# Mutating a nanobody against the PKD domain of human polycystin-1-like protein 1

Target PKD domain: VANRLTSPSSALVNASVAFECWINFGTDVAYLWDFGDGTVSLGSSSSSHVYSREGEFTVEVLAFNNVSASTLRQQLFIVCEP

Starting nanobody, numbered sequentially along the chain: QVQLVESGGGLVQPGGSLRLSCAASGFTIRDDSMIWVRQAPGKGPEWIAYISFQGGTFRDDSTKGRFTISRDNAKNTLYLQMTSLKPEDTALYYCARLTDEPINFGYRGPGTQVTVSS

Folding the sequences together gives this model.
Amino acid sequence: VANRLTSPSSALVNASVAFECWINFGTDVAYLWDFGDGTVSLGSSSSSHVYSREGEFTVEVLAFNNVSASTLRQQLFIVCEP
Amino acid sequence: QVQLVESGGGLVQPGGSLRLSCAASGFTIRDDSMIWVRQAPGKGPEWIAYISFQGGTFRDDSTKGRFTISRDNAKNTLYLQMTSLKPEDTALYYCARLTDEPINFGYRGPGTQVTVSS
């Protein structure tokens, strides 16, 4: 089963967006999240983020431990509605 | 073929500064996220700094803000600016390209040696 990063394909400005990363290797895995809007932070396999402007963003998660590291990328669109 | 060549290491006194370089060939450094890792004698590898393909950066707390990762896309080169060096920073430093395939921190090329000694 391949490693996987999931998110909604779109969300509203100022809404909390949930992300989930599934990794099929190792133990003691740490996750570093780049949300594509200038924010990079450590988190867990699940993370959430609020975007303050509309646009297309690419989220990258780095999953790593003492022996392995891998990245996954996902795009989403943030839209301004009401 | 993909190659990464580290340079810029050496012997430096405590409190000193060094800039490490990682010249990339066989791929465009702008397109990939990159890391710096160090390994001291008798210890496991320790990642130090991360730069996203989108330009965001993150540093491990152990360096307490003394190290800055950057890159020059025109020169296809990754950098690690180290300041306020301490003896505990003595290690072999190497860079790595991140992809969706796992990389093995225990498998290593030569890297560049940094030695901080009074």

All structures and binding outcomes here are computed predictions, not measurements.

## Tyr50→Gly/Phe53→Asp/Thr99→Val/Glu101→Asn

In the binder's CDR2, Tyr50 rests on target Leu32, Val40 and Leu62 and hydrogen-bonds to Glu60, while Phe53 lies against target Thr58, Glu60 and Arg73. In CDR3, Thr99 pairs backbones with target Thr71, and Glu101 only grazes the surface.

With these mutations applied, predicted binding is greatly reduced, and the starting sequence remains the working design. No reliable pose emerges. Losing two aromatic rings is a plausible cause, though no mutation is isolated.

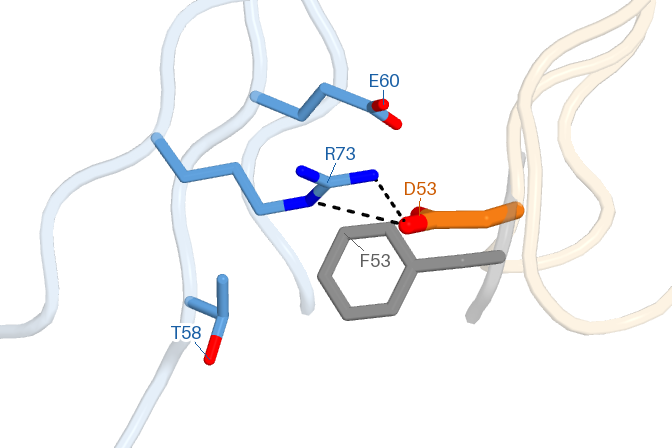
Phe53→Asp beside target Thr58, Glu60 and Arg73, with the old side chain gray, the new one orange and target residues blue. Here and below, any dashes link polar atoms that lie close in one sampled model; the description keeps to bonds found in a majority of the models.

## Thr57→Ile/Leu98→Val/Asp100→Ser/Phe105→Tyr

Binder Thr57 brushes target Val40, Leu98 contacts target Leu62 and Thr71, and Asp100 bonds through its backbone to target Ser70. Binder Phe105 lies along target residues Asn66 to Ala69.

This is predicted to be a better binder, and it becomes the working design. Tyr105 adds hydrogen bonds to the target backbone at Asn65 and Ser68, while Val98 settles against target Ala69, Ser70 and Thr71. Ile57 and Ser100 keep the old contacts. The tyrosine hydroxyl may suit the loop's exposed backbone, but this variant cannot apportion credit.

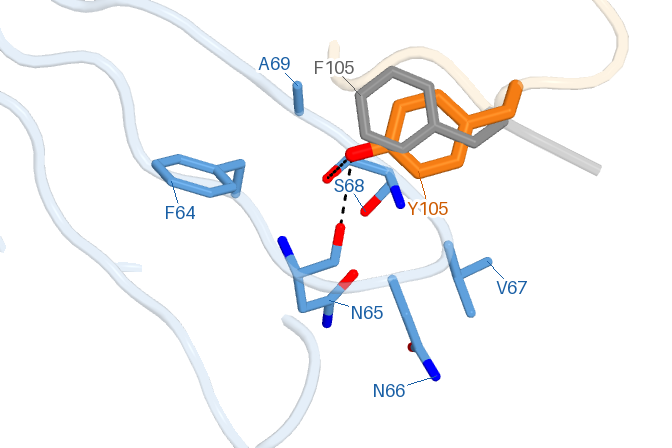
Phe105→Tyr beside target residues Phe64 to Ala69.

## Ile103→Asn

Here the mutation falls on binder Ile103, which leans on target Ala69 and pairs with its backbone. Modelled binding is diminished, so isoleucine stays. Asn103 trades both contacts for a backbone hydrogen bond to target Ser68, suggesting that a small polar residue holds this stretch of CDR3 in place less well.

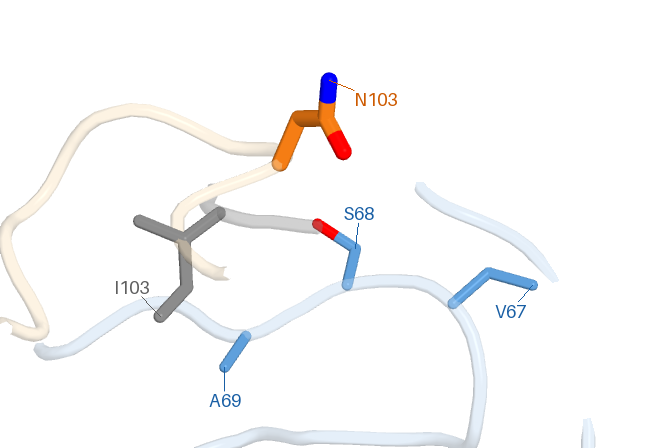
Ile103→Asn beside target Val67, Ser68 and Ala69.

## Asp32→Gln/Thr99→Arg/Tyr105→Pro

Binder Asp32 scarcely reaches target Arg73, whereas Thr99 and Tyr105 pair backbones with target Thr71 and Val67, respectively. By the model's reckoning, this variant binds far more weakly than the working design and is dropped. Its pose is uncertain. Proline is a suspect, lacking both tyrosine's aromatic ring and a backbone NH, but the other mutations may contribute.

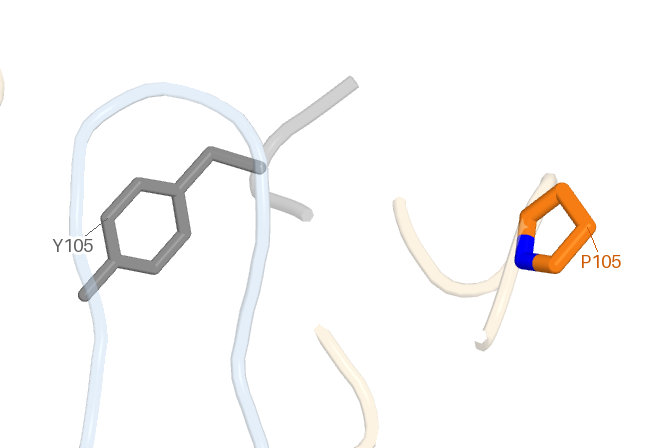
Tyr105→Pro, with the old binder laid onto the new pose.

## Phe58→Tyr/Pro102→Ile/Ile103→Tyr

Binder Phe58 covers target Leu32, Val40 and Leu42, Pro102 meets target Phe25 and Ser70, and Ile103 sits on target Ala69.

Predicted binding strength is higher than for the working design, and all three mutations carry forward. Tyr58 still touches target Leu32 and Val40, Ile102 touches target Phe25, and Tyr103 keeps only the backbone bond to target Ala69. Binder Thr99 regains a hydrogen bond to target Thr71. The mutated residues gain no partners, so the benefit may lie in how CDR3 sits.

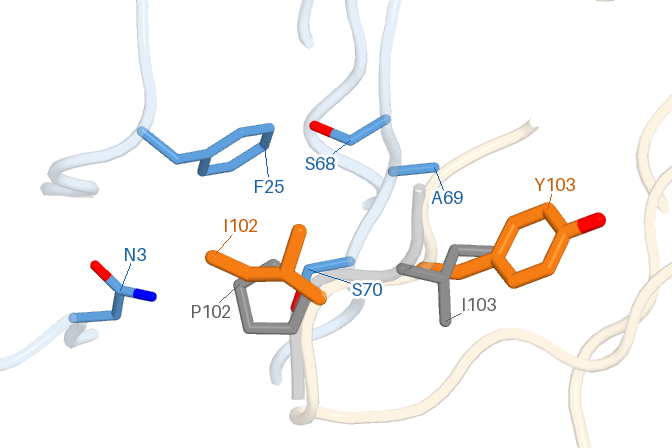
Pro102→Ile/Ile103→Tyr near target Asn3, Phe25 and Ser68 to Ser70.

## Asp31→Gln

Asp31, in the binder's CDR1, bonds to target Arg73 through its backbone. In this variant, the binder's predicted hold is weaker, so aspartate stays. Gln31 preserves that bond, but binder Val98 and Tyr105 lose hydrogen bonds farther off. The local contacts do not explain the result.

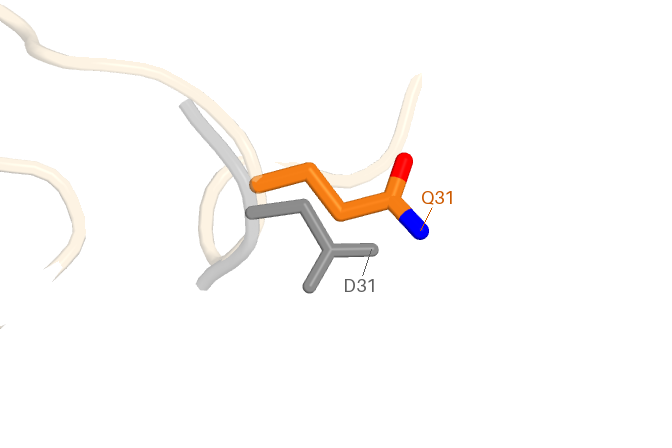
Close-up of Asp31→Gln.

## Thr28→Ser

Binder Thr28, also in CDR1, has no lasting contact with the target. With serine in its place, binding is expected to be about the same, and the working design is unchanged. Ser28 makes no steady contact either, so the missing methyl group probably matters little.

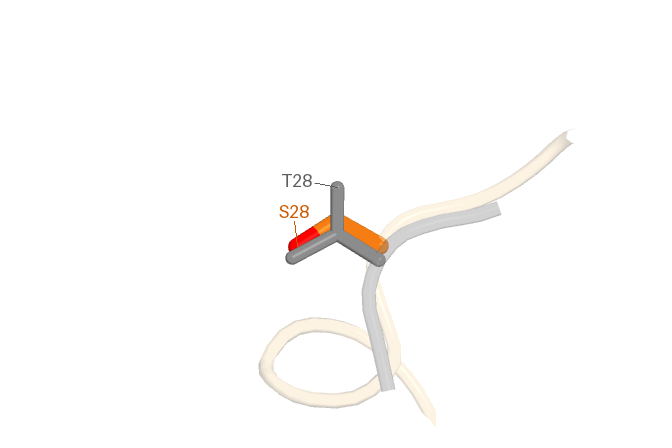
Close-up of Thr28→Ser.

## Tyr58→Phe/Tyr103→Ile/Tyr105→Phe

Binder Tyr58 contacts target Leu32 and Val40, Tyr103 pairs with target Ala69, and Tyr105 bonds to the target backbone at Asn65 and Ser68. Restoring the starting residues gives what is probably a worse binder, as modelled, and it is set aside. Phe58 regains target Leu42 and Ile103 keeps the backbone pairing, but Phe105 cannot make the hydroxyl's bonds, a likely part of the cost.

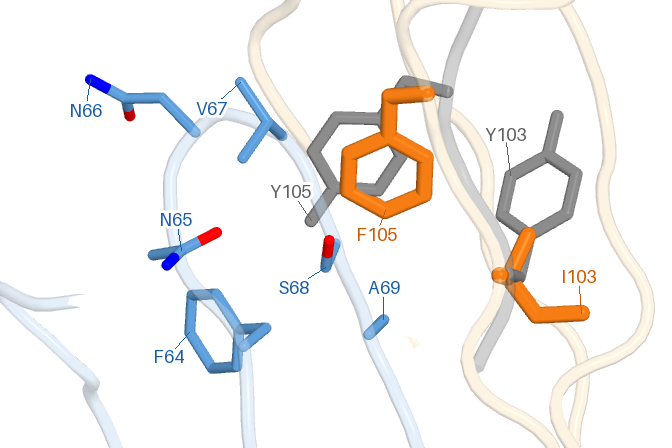
Tyr103→Ile/Tyr105→Phe beside target residues Phe64 to Ala69.

## Tyr105→Phe

Here the binder loses only the hydroxyl that reaches target Asn65 and Ser68. Computed binding is diminished, and tyrosine stays. Phe105 still lies on the loop and pairs with target Val67, which points to the hydroxyl's hydrogen bonds as useful in their own right.

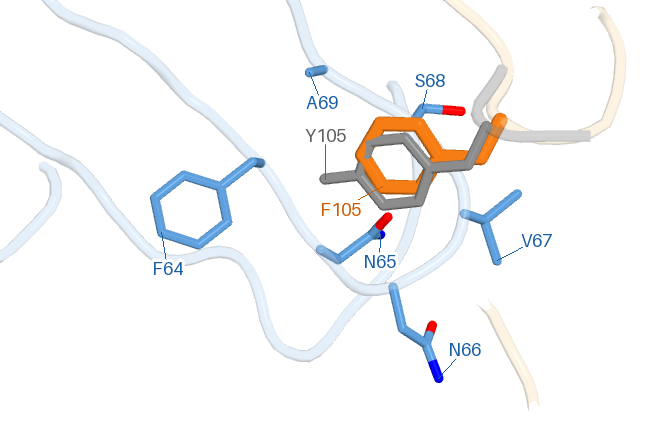
Tyr105→Phe beside target residues Phe64 to Ala69.

## Gly106→Asp

Gly106, in the binder's CDR3, makes no consistent target contact. By the model's reckoning, the variant is a stronger binder, and it becomes the working design. Asp106 makes no steady contact either, and binder Asp31 loses its bond to target Arg73, so contacts do not explain the gain. Replacing a flexible glycine may steady the loop.

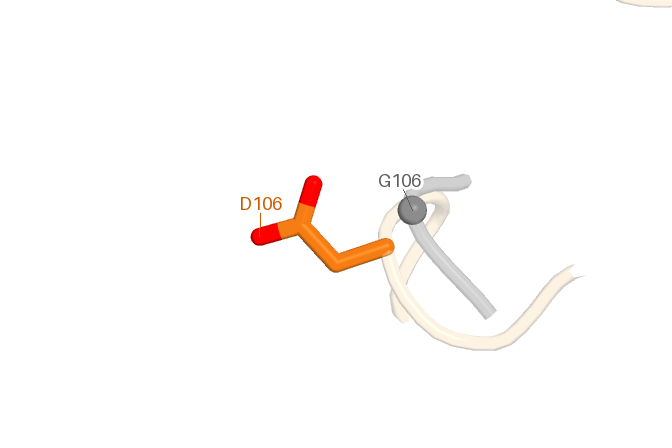
Close-up of Gly106→Asp.

## Tyr103→Asp

Binder Tyr103 engages target Ala69 through its backbone alone. Predicted binding strength is far lower than for the working design, so tyrosine remains. Asp103 keeps that bond, but binder Tyr105 loses its pairing with target Val67, and framework Trp47 leaves target Leu62. Together with the asparagine result, this suggests that position 103 prefers a bulky, largely nonpolar side chain.

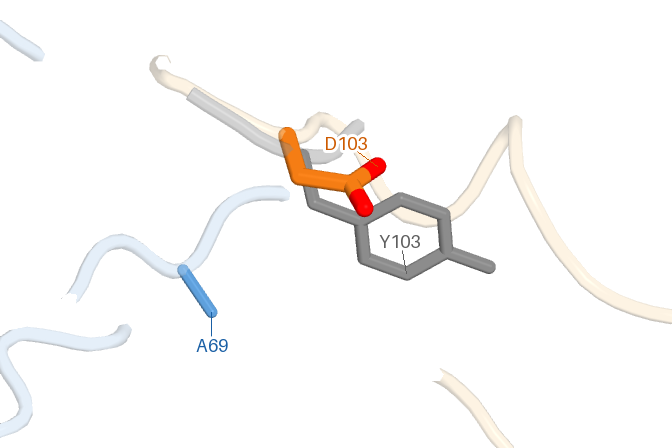
Tyr103→Asp beside target Ala69.

## Gln54→Asn/Tyr103→Ile/Tyr105→Phe

Binder Gln54 hydrogen-bonds to target Asp34 and the backbone of Thr58, while the two tyrosines hold target residues Asn65 to Ala69. In this variant, the modelled hold is much weaker, and nothing carries forward. Asn54 and Ile103 keep their partners, but the hydroxyl bonds at 105 vanish and binder Trp47 leaves target Leu32 and Leu62. Several losses probably add up.

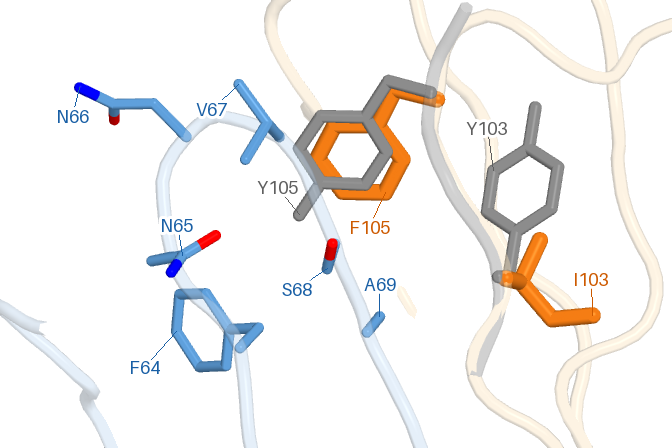
Tyr103→Ile/Tyr105→Phe with target residues Phe64 to Ala69.

## Ser52→Tyr

Binder Ser52 sits against target Asp34 and hydrogen-bonds to it. With tyrosine there, predicted binding is sharply reduced, so serine stays. Tyr52 reaches target Val40, Glu60 and the backbone of Leu32, but gives up the Asp34 hydrogen bond. Binder Trp47 and Tyr50 both lose hydrophobic contacts, as though the large ring wedges its neighbors away.

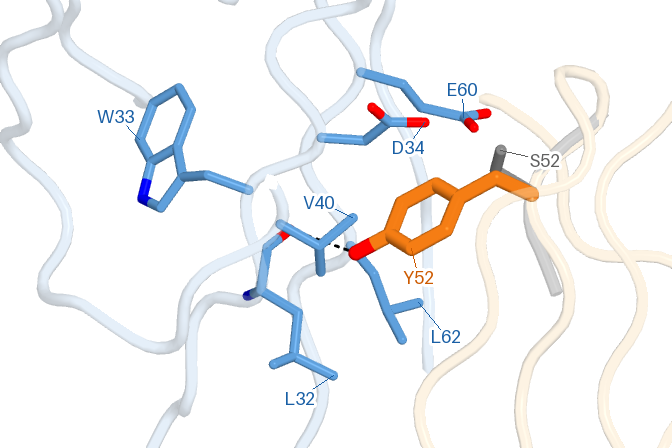
Ser52→Tyr among target Leu32, Asp34, Val40, Glu60 and Leu62.

## Ser52→Lys/Tyr58→Met/Tyr105→Leu

In the working design, Ser52 bonds to target Asp34, Tyr58 now covers target Leu32 and Leu42, and Tyr105 grips the target loop around Val67. The prediction is a far worse binder, which is discarded. No dependable pose is found. Crowding at 52 and the loss of two rings could each contribute.

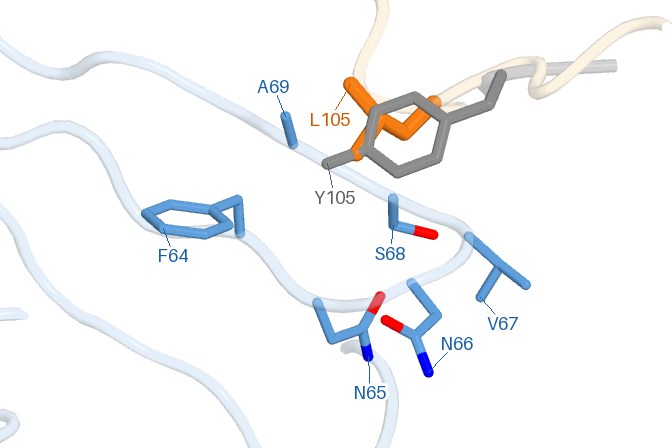
Tyr105→Leu with target residues Phe64 to Ala69.

## Ile102→Pro

Here binder Ile102, which touches target Phe25, returns to proline. Predicted binding is greatly diminished, and isoleucine is kept. Pro102 merely skims target Asn3 and Ser70, and binder residues 98 to 100 lose or rearrange backbone bonds to target Ser70 and Thr71. Isoleucine likely offers both a hydrophobic contact and a backbone free to align with the target strand.

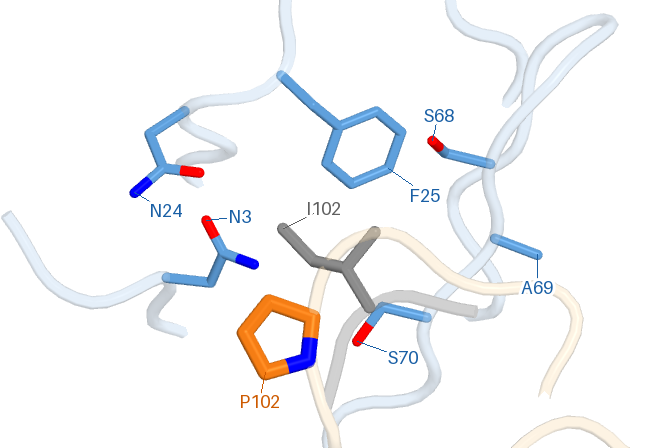
Ile102→Pro near target Asn3, Asn24, Phe25 and Ser68 to Ser70.

## Gly56→Arg

Gly56, in the binder's CDR2, lies just within reach of target Asp34 and Val40. By the model's reckoning, the variant binds much more weakly, so glycine stays. Arg56 contacts target Gly38 and Val40, and binder Asp32 gains a salt bridge to target Arg73. However, binder Trp47 and Tyr50 both leave target Leu32, and the new contacts apparently cannot repay the lost packing.

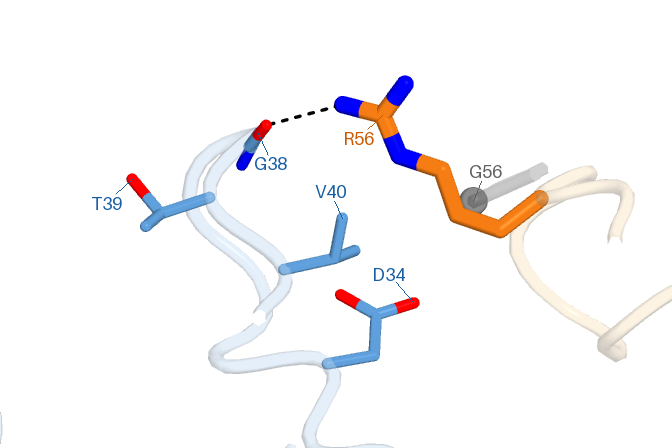
Gly56→Arg beside target Asp34, Gly38, Thr39 and Val40.

## Gln54→Asn/Ser100→Asp/Tyr103→Ile/Tyr105→Phe

Binder Gln54 bonds to target Asp34 and Thr58, Ser100 bonds to target Ser70 and Thr71, and the tyrosines follow target Asn65 to Ala69. Computed binding strength falls far below that of the working design, which stands. Asp100 loses the pairing with target Thr71, Phe105 lacks the hydroxyl bonds, and binder Trp47 again loses packing. The other three mutations already fare badly together, so Asp100's share is unclear.

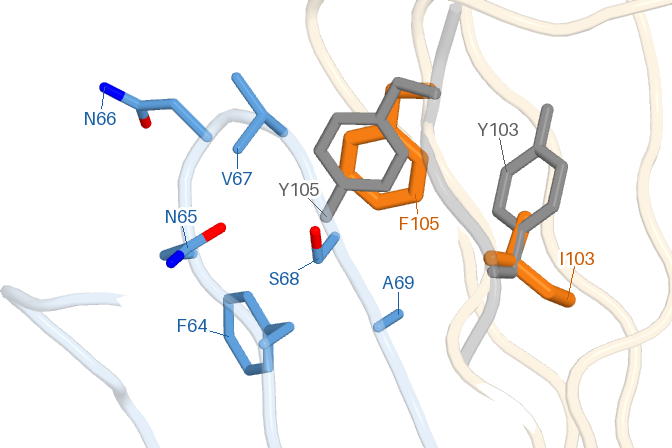
Tyr103→Ile/Tyr105→Phe near target residues Phe64 to Ala69.

## Tyr105→Phe alongside Asp106

Binder Tyr105 still bonds to target Asn65 and Ser68 with aspartate as its neighbor. In this variant, the predicted hold is weaker, and tyrosine is retained. Phe105 preserves the ring's packing but loses both bonds, again implicating the hydroxyl. The drop is milder than with Gln54→Asn/Tyr103→Ile added, so at least one of those probably has its own cost.

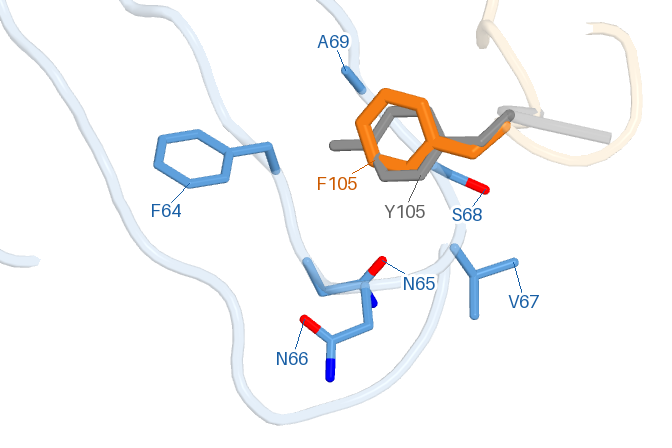
Tyr105→Phe with target residues Phe64 to Ala69.

## Val98→Pro/Ser100→Asp/Tyr103→Ile/Tyr105→Phe

These CDR3 residues line the target from Asn65 to Thr71, with binder Val98 bonding through its backbone to target Thr71. With the mutations applied, expected binding is greatly reduced, and none is kept. Pro98 touches target Leu62 and Thr71 but loses that bond, while Phe105 no longer contacts the target steadily. Proline may distort the loop, though it is not tested alone.

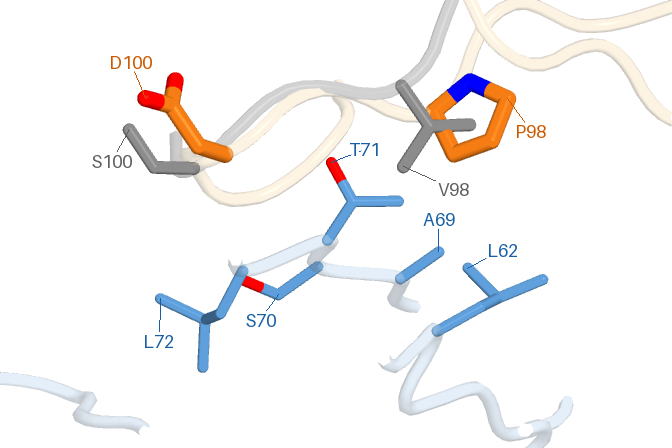
Val98→Pro/Ser100→Asp beside target Leu62 and Ala69 to Leu72.

## The final design and what the target wants

The best design carries Thr57→Ile/Phe58→Tyr/Leu98→Val/Asp100→Ser/Pro102→Ile/Ile103→Tyr/Phe105→Tyr/Gly106→Asp. It is predicted to bind far better than the starting nanobody, with a confidently modelled interface.

Final sequence: QVQLVESGGGLVQPGGSLRLSCAASGFTIRDDSMIWVRQAPGKGPEWIAYISFQGGIYRDDSTKGRFTISRDNAKNTLYLQMTSLKPEDTALYYCARVTSEIYNYDYRGPGTQVTVSS

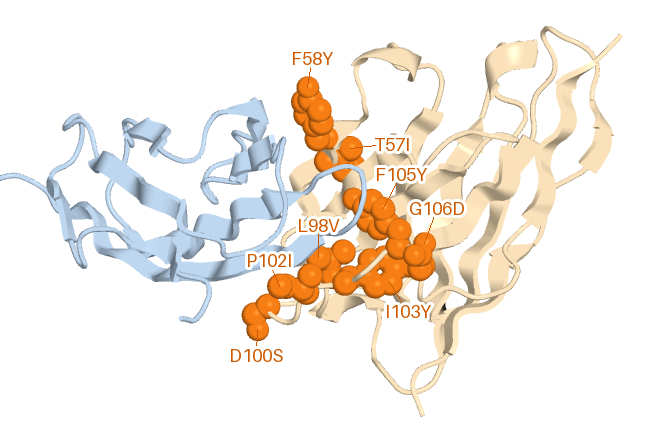
The final complex, with the target pale blue, the binder pale orange and the mutated side chains as orange spheres.

The predictions favor a CDR3 whose backbone pairs with the target from Val67 to Thr71. The clearest side-chain preferences are tyrosine at binder position 105, whose hydroxyl reaches the target loop's backbone, and isoleucine at 102, against target Phe25. They also favor a bulky residue at 103 and aspartate over glycine at 106, for reasons the contacts leave open.

On the target's sheet, the favored designs keep binder Trp47, Tyr50 and an aromatic residue at 58 over the hydrophobic patch around target Leu32 and Leu62. Binder Ser33 and Tyr50 hydrogen-bond to target Glu60, Phe53 lies against it, and Ser52 and Gln54 supply polar partners for target Asp34.

The predictions argue against bulk at binder positions 52 and 56, small polar residues at 103, and proline at 102 and possibly at 98 and 105. New contacts appear to be a poor trade when they displace the aromatic packing or the backbone pairing.